# Design review: a minibinder for an archaeal KaiC-like protein

The target is a KaiC-like domain-containing protein from Archaea. Its binding site combines a proline-rich loop with a helical surface on which charged side chains flank a hydrophobic patch. All structures and binding effects here are inferred by computation, not observed in experiments.

Target sequence: MLVESIGEMDRKLLKNGSQVIIKASGERYITGLSDLINRLVREEGDAGLLISTRWSSNALHRRIGFSKLPKGSLKVIDTISLSLGSRPASDPYFIFIPTPAPLESILIAVERSLKKGSKEMGFLMIDSLTYLKDHYTEGQLNEFFHYILNRMLENDISTFIFDQETGDGTAVSRRLASLMDNTVEIGGGGEE

Starting minibinder, 81 residues: RSPLIKEIATLMVIAIAEDDEEKKRKMISKLRELLEELFKENGNNDDVEKALDIIDNNKDIDEVTDELADIIIYIVEANSR

Computed backbone of the complex, before any changes:
């Protein structure tokens, strides 16, 4: 499915345990994260988790107006800020994973959030598959995605995985695409 | 990363996800065995000692599981360097 923006995504893909890969590059990728959060939280009234592998907590604070979101609507599992040498103060929107961050540590944080969170948790976002492919083996990622996608389905939690398109599919990307309900490609504005 | 560290981390994930109290207690008991093994391999480690203390001194299995999860993340990090 090709769309020009997150706003053009079919509403059916935002609900009831949908599993969607979002392919975007350039500016579309950068704005797509905040646009999807706004659509899920503000338009659909959902609450959820973001596994963040690219943006430091400071960068996310600049891009996402956490204080303007409904209380408890978004929590971030941050896998990058500590690896960058940051020592952030306690932050009510963030769970910081110490580095190096094995995938199991991310799963521990996800499972704790499921237990402590509202029964209204409706989404999991992963930003991004690109970082994960660079830092973990194919076997590790296959185990991780098999576990987490099954758990989200069991709880009717929609999953959105950002993938920066490179032109060459990896075995991980192809296997993941075959397991998930849809691939949405955000077209064309920054490309020639 | 050692097979023991992966087994500890994986069991922690499964124990958190488990709703059946009896099964969860068995998983925490097994986790205690693995933490004892890690302590023998690595010698004195403050985080492993704290983890064992949490298991041994708390009666509420959900409280044990939650507190243990905090420490396990750091034990795993320390042994992944």
């Amino acid at each position: 499915m090709l769309v020009e923006s997150i706003g053009e995504m079919d509403r059916k893909l935002l609900k009831n345990g949908s599993q969607v890969i979002i392919k975007a590059s350039g500016e579309r990728y950068i704005t797509g994260l905040s646009d999807l959060i706004n659509r899920l939280v503000r338009e659909e009234g959902d609450a959820g988790l973001l596994i963040s592998t690219r943006w430091s907590s400071n960068a996310l604070h600049r891009r996402i107006g956490f204080s303007k979101l409904p209380k408890g609507s978004l929590k971030v599992i941050d896998t990058i800020s500590l690896s960058l040498g940051s020592r952030p103060a306690s932050d009510p929107y963030f769970i910081f994973i110490p580095t190096p961050a094995p995938l199991e540590s991310i799963l521990i944080a996800v499972e704790r959030s499921l237990k402590k969170g509202s029964k209204e948790m409706g989404f999991l976002m992963i930003d991004s598959l690109t970082y994960l492919k660079d830092h973990y083996t194919e076997g590790q990622l296959n185990e991780f995605f098999h576990y987490i996608l099954n758990r989200m389905l069991e709880n009717d939690i929609s999953t959105f995985i950002f993938d920066q398109e490179t032109g060459d599919g990896t075995a991980v990307s192809r296997r993941l695409a075959s397991l998930m309900d849809n691939t949405v490609e955000i077209g064309g504005g920054g490309e020639e | 990363r050692s097979p023991l560290i992966k087994e500890i981390a994986t069991l922690m994930v499964i124990a958190i996800a488990e709703d059946d109290e009896e099964k969860k207690r068995k998983m925490i008991s097994k986790l205690r065995e693995l933490l004892e093994e890690l302590f023998k391999e690595n010698g004195n480690n403050d985080d492993v000692e704290k983890a064992l203390d949490i298991i041994d001194n708390n009666k509420d299995i959900d409280e044990v599981t939650d507190e243990l999860a905090d420490i396990i993340i750091y034990i795993v990090e320390a042994n992944s360097r």

Binder helix 1 lies across target L107, I108 and Y147, with salt bridges to target E104 and E143 at one end and, from the following loop, to target K115 at the other. Binder helix 4 runs from target R112 to the target loop spanning P98 to P102. Each variant is made from the working design, the best so far, which is initially the starting sequence. Residues belong to the binder unless identified as the target's.

## Both helices and their charged edges

The first variant combines I16T, A17F, A69V and E77I. I16 rests against target I108, E111 and R112, A17 lies at the interface margin, A69 meets target R112, and E77 meets target P98 and T99. This variant is predicted to bind much less strongly. No reliable bound structure emerges, so lost packing at position 16 and crowding elsewhere are only possible explanations.

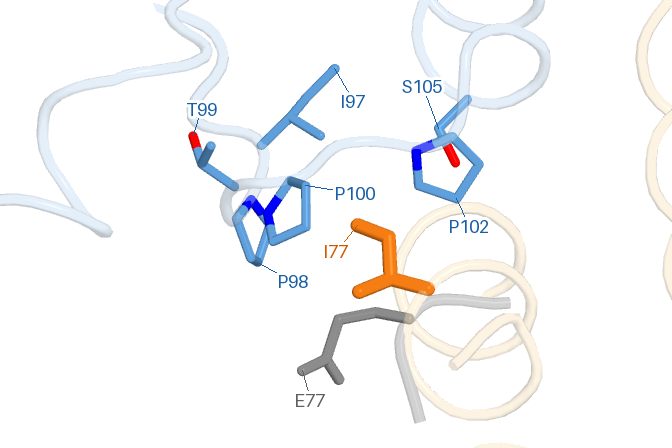
E77I beside target P98, T99 and P100, with the old side chain gray, the new one orange and target residues blue. Here and below, any dashes link polar atoms that lie close in one sampled model; a bond that most other predictions lack is treated as absent in the text.

Next come M12I, A17I, D66E and Y74F. M12 touches target I108, A17 grazes target E111 and R151, D66 pairs with target R112 and K116, and Y74 covers target P98. Relative to the working design, the set lowers predicted affinity. I12 and F74 keep their partners and I17 makes fuller contact, but E66 forms neither salt bridge, V13 leaves target L107 and Y147, and K6 loses its bridge to target E104. These losses may outweigh the added packing.

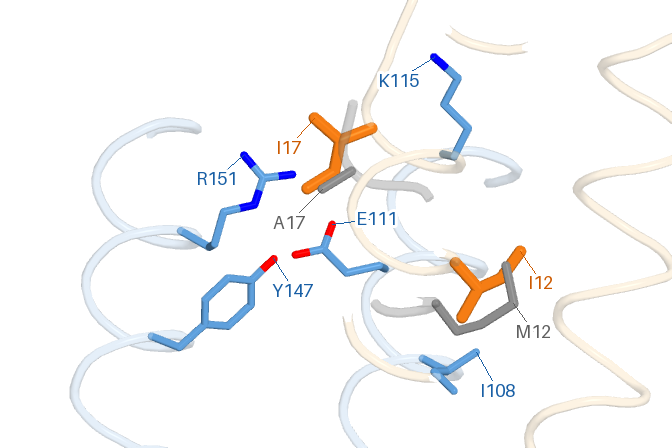
A17I and M12I with target I108, E111 and R151.

R1K and D66S alter two salt-bridging residues: R1 pairs with target E104, and D66 with target R112 and K116. Computed affinity turns out lower. K1 finds no lasting partner, and S66 offers only a hydrogen bond to target R112. Weaker charge pairing is a plausible cause, though the two effects cannot be separated.

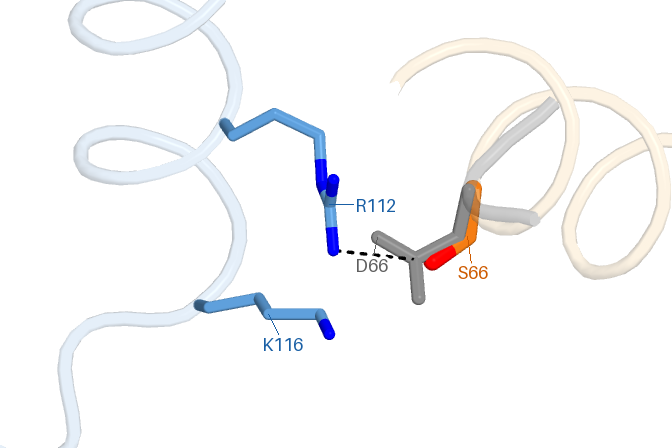
D66S beside target R112 and K116.

E18I replaces a loop residue that skims target K115, while A69L enlarges the alanine against target R112. In short, predicted binding is much worse. The complex cannot be modelled with confidence. Leucine may be too large for a space that suits a methyl group, although removing an acid near target K115 could also matter.

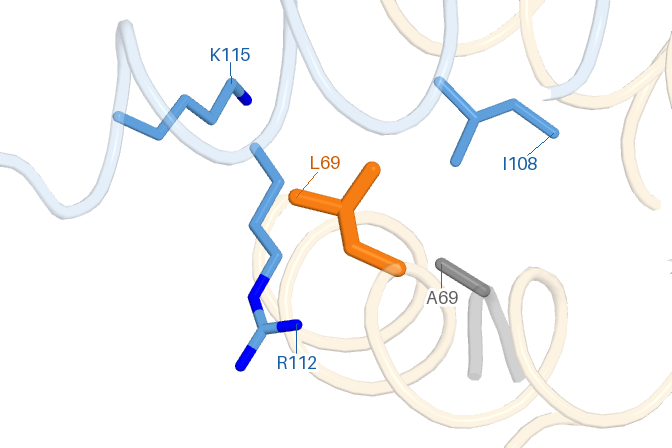
A69L with target I108, R112 and K115.

Another variant carries R1Q, A69R, E77D and S80D. R1 pairs with target E104, A69 touches target R112, and E77 and, faintly, S80 meet the target's proline-rich loop. The variant is expected to bind far more weakly. There is no dependable structure to inspect, but an arginine at position 69 would put both bulk and like charge beside target R112.

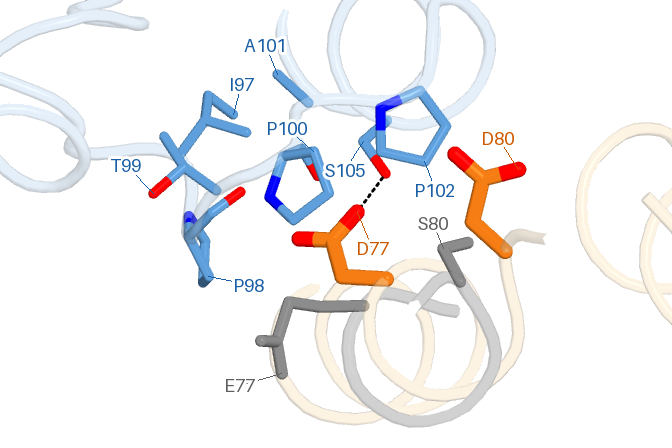
E77D and S80D along the target loop from P98 to P102.

K6E reverses the charge that pairs with target E104 and E143, and V13F enlarges the valine on target L107, I108 and Y147. Together they reduce modelled affinity from the working design's level. F13 keeps those partners and adds target E104, but E6 now sits close to that same acid. Exchanging attraction for repulsion is the likeliest cost.

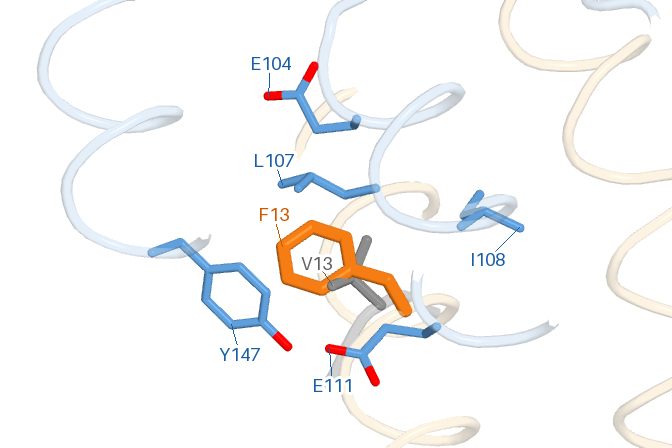
V13F among target E104, L107, I108 and Y147.

## Helix 4 beside target R112

D66N and A69D move a negative charge one turn along the helix, from the residue bridging target R112 and K116 to the alanine resting on target R112. Predicted affinity comes out much lower. D69 takes over both salt bridges, N66 contacts target K116, and I16 loses target R112. The same charged partners thus seem insufficient, perhaps because a carboxylate at position 69 disturbs the packing around the arginine.

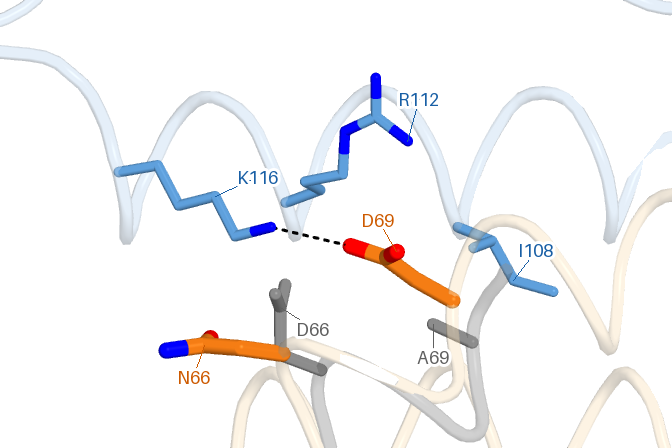
A69D and D66N with target I108, R112 and K116.

T10N changes a residue in marginal contact with target E104, and A69L again replaces the methyl group against target R112. The predicted result is much worse binding, and no trustworthy bound arrangement is found. A69L has now fared this way with two different companions, which casts suspicion on the leucine without isolating it.

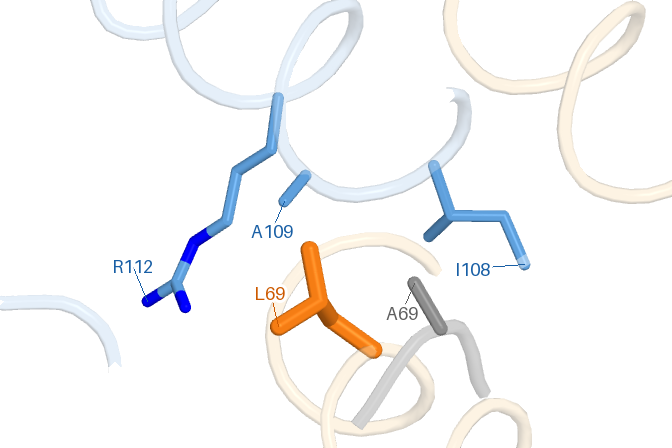
A69L near target I108, A109 and R112.

R1Y, V13N, A69E and Y74W replace residues that contact, respectively, the target's E104, hydrophobic patch, R112 and P98. The variant is expected to bind far less strongly, and its placement is uncertain. Asparagine is a poor chemical match for a nonpolar patch, and glutamate may fit badly at position 69 despite its complementary charge.

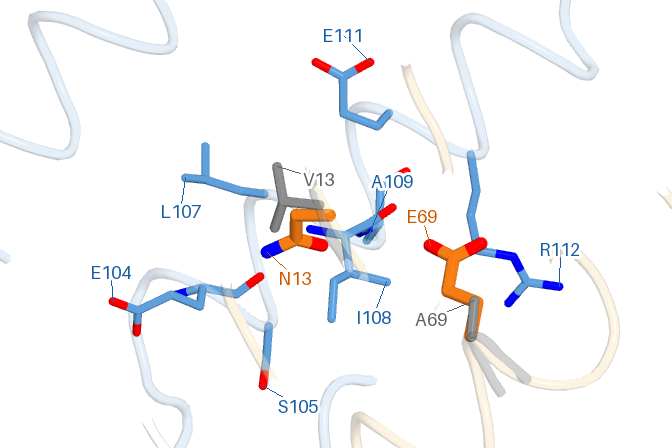
V13N and A69E, overlaid on the working design's pose, near target L107, I108 and R112.

## The interface rim and the hydrophobic patch

A17G removes a methyl group that brushes target E111, K115, Y147 and R151, while E77P replaces the side chain on target P98 and T99. Against the working design, the pair sharply lowers predicted affinity. P77 touches target P98 and P102, but I73 loses target P98 and S105, and the backbone hydrogen bond between D66 and target R112 disappears. Glycine and proline both tend to destabilize helices, which may explain the loosening.

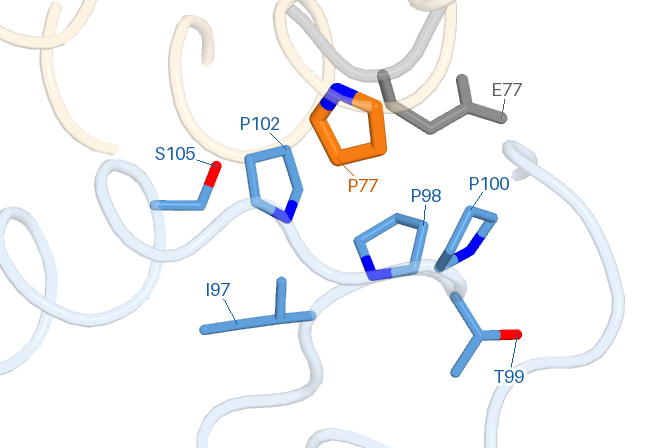
E77P beside target P98, T99, P102 and S105.

R1K and E18D both preserve charge, at the salt bridge to target E104 and the glancing contact with target K115. Modelled affinity ends up lower. D18 remains peripheral and K1 has no stable contact, while I73 loses target S105 and E77 loses target T99. Both variants containing R1K fall behind, but the shifts on helix 4 may matter here as much as the missing bridge.

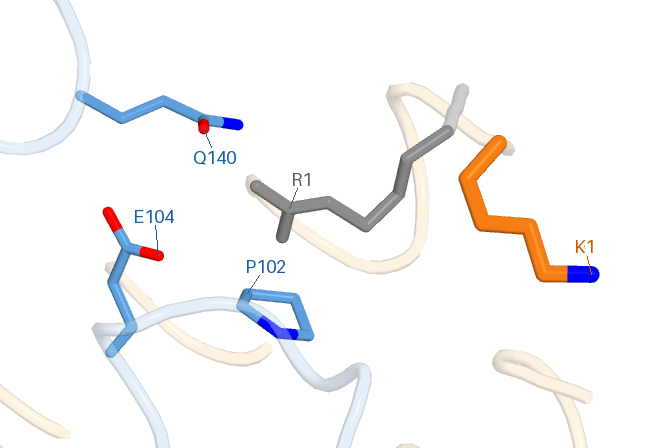
R1K with target P102, E104 and Q140.

T10I, A17K, A69K and D70S come together. T10 and A17 make only light contact, whereas A69 rests on target R112 and D70 forms a salt bridge to it. The computed verdict is much weaker binding. No credible complex results; adding two lysines and removing an acid near target R112, K115 and R151 would plausibly create repulsion.

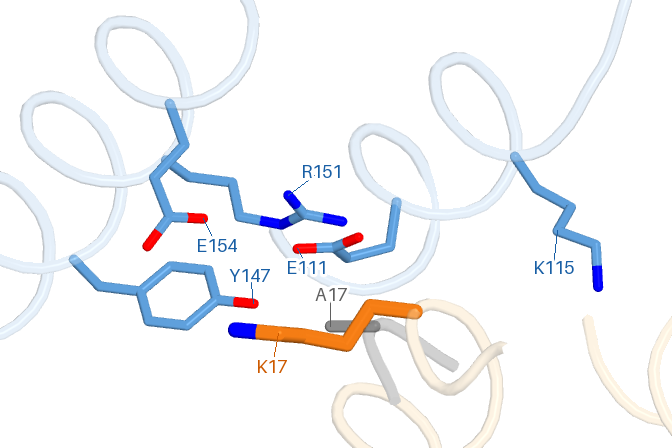
A17K among target E111, K115, Y147 and R151.

T10N and V13F now appear as a pair, altering the slight contact with target E104 and the valine on the hydrophobic patch. This variant is predicted to bind less strongly. N10 stays marginal and F13 again adds target E104 to its partners, but I16 loses target I108. The ring may displace neighboring packing, so K6E need not account for the whole of the earlier decline.

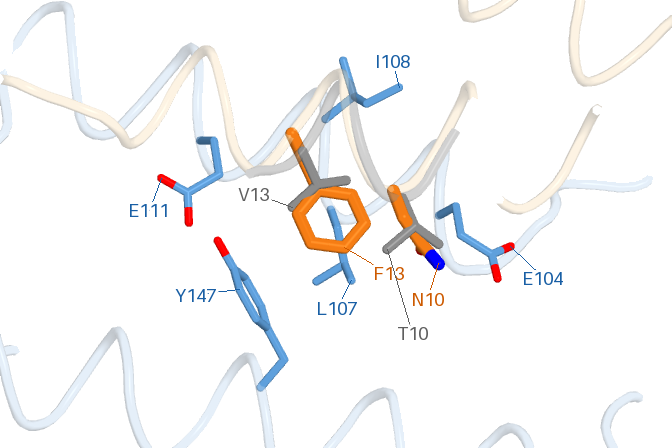
V13F and T10N with target E104, L107, I108 and Y147.

I16R and I73E replace two isoleucines that share target I108. I16 also touches target E111 and R112, and I73 target P98 and S105. The substitutions put expected affinity far below the working design's. The bound geometry is unresolved, but burying charges against a hydrophobic side chain is a likely penalty.

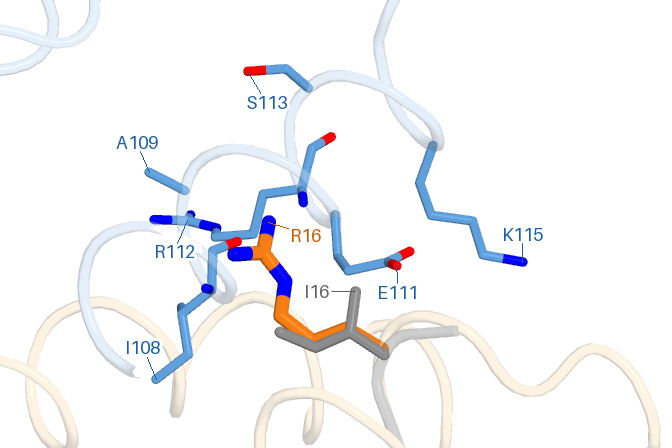
I16R, overlaid on the working design's pose, near target I108, E111 and R112.

## The proline-rich loop and its surroundings

E77H changes the residue on target P98 and T99, and R81Q changes a terminal residue with no persistent contact. Predicted affinity turns out higher, and both substitutions enter the working design. H77 keeps the packing and adds a hydrogen bond to the backbone of target P100. Histidine can donate to a backbone carbonyl, which charged glutamate cannot. That is the likelier source of the gain, although the still unengaged Q81 could contribute indirectly.

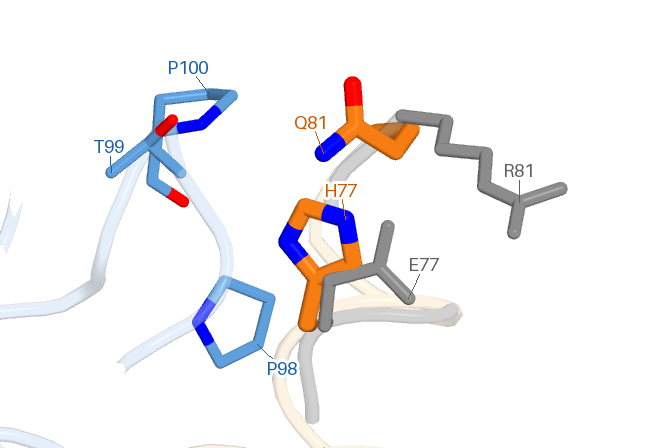
E77H and R81Q with target P98, T99 and P100.

R1M, K6R, A69V and I73A follow. In the updated working design, R1 no longer has a steady partner, K6 bridges target E104 and E143, A69 meets target R112, and I73 covers target I97, P98, S105 and I108. In brief, modelled binding is worse. M1 reaches target P102 and V69 stays on target R112, but R6 retains only the bridge to target E104. A73 loses contact altogether, while I16 leaves target R112 and Y74 leaves target P98. A gap at position 73 may be much of the problem.

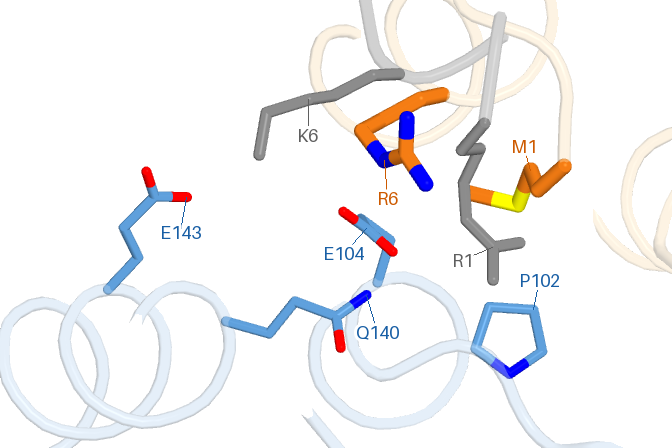
K6R and R1M near target P102, E104 and E143.

A17Y, D19E, A69S and Y74W alter the marginal alanine, the salt bridge to target K115, and the contacts with target R112 and P98. The variant is expected to bind more weakly. Y17 rests on target R151, S69 hydrogen-bonds to target R112, and W74 adds target L82. However, E19 disengages, K6 loses its bridge to target E104, and I16 leaves target R112. The new contacts apparently do not repay those losses.

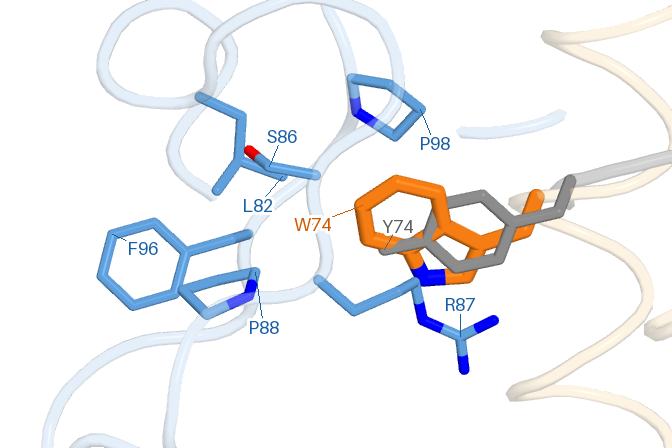
Y74W with target L82, F96 and P98.

R1M, I73Q, V76L and S80M act around the target loop. R1 is unengaged, I73 covers target I97, P98, S105 and I108, V76 touches target P102, and S80 only grazes it. With the working design as baseline, the set raises predicted affinity, and all four substitutions are kept. Q73 still lies against target P98, S105 and I108, and hydrogen-bonds to both the side chain and backbone of that serine. M1, L76 and M80 gather around target P102, with M80 extending to target P100 and A101. A neutral amide with polar partners and a larger nonpolar cover for the loop may both help, though neither is isolated.

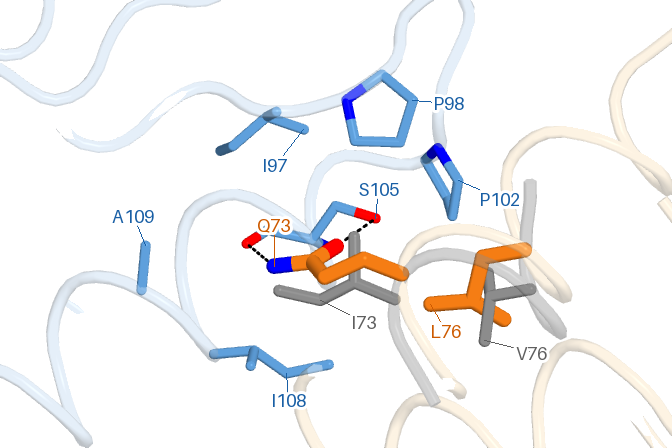
I73Q and V76L with target P98, P102, S105 and I108.

## The interface as a whole

The best design overall carries R1M, I73Q, V76L, E77H, S80M and R81Q, and is predicted to bind far more strongly than the starting minibinder.

Final sequence: MSPLIKEIATLMVIAIAEDDEEKKRKMISKLRELLEELFKENGNNDDVEKALDIIDNNKDIDEVTDELADIIQYILHANMQ

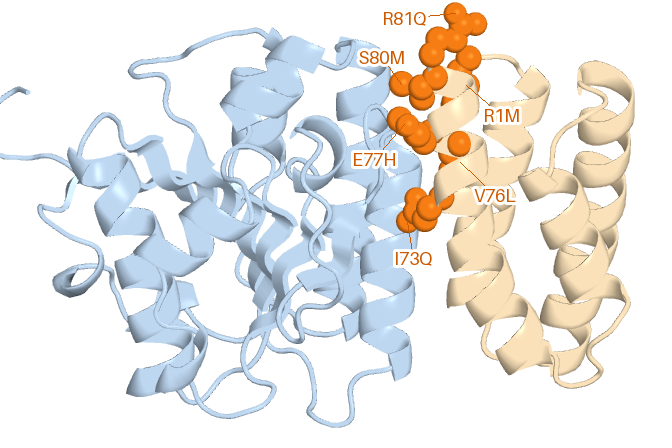
The final complex, with the target pale blue, the binder pale orange and side chains that differ from the start as orange spheres.

At the proline-rich loop, the predictions favor nonpolar side chains at binder positions 1, 76 and 80 around target P102, with Y74 on target P98. They also favor residues that pack and hydrogen-bond at once: H77 at target P100 and Q73 at target S105. Across the helical surface, they favor retaining A9, M12, V13 and I16, framed by K6 against target E104 and E143, D19 against target K115, and D66 and D70 against target R112.

Alanine remains the preferred residue at position 69, since every variant replacing it is predicted to bind worse, although each carries other substitutions too. With the same caveat, the predictions discourage an acid at position 6, phenylalanine or asparagine at 13, charge at 16 or 73, truncation at 73, replacement of D66, and glycine or proline in the contacting helices. Added contacts appear most useful when the existing hydrophobic packing and its flanking salt bridges stay largely intact.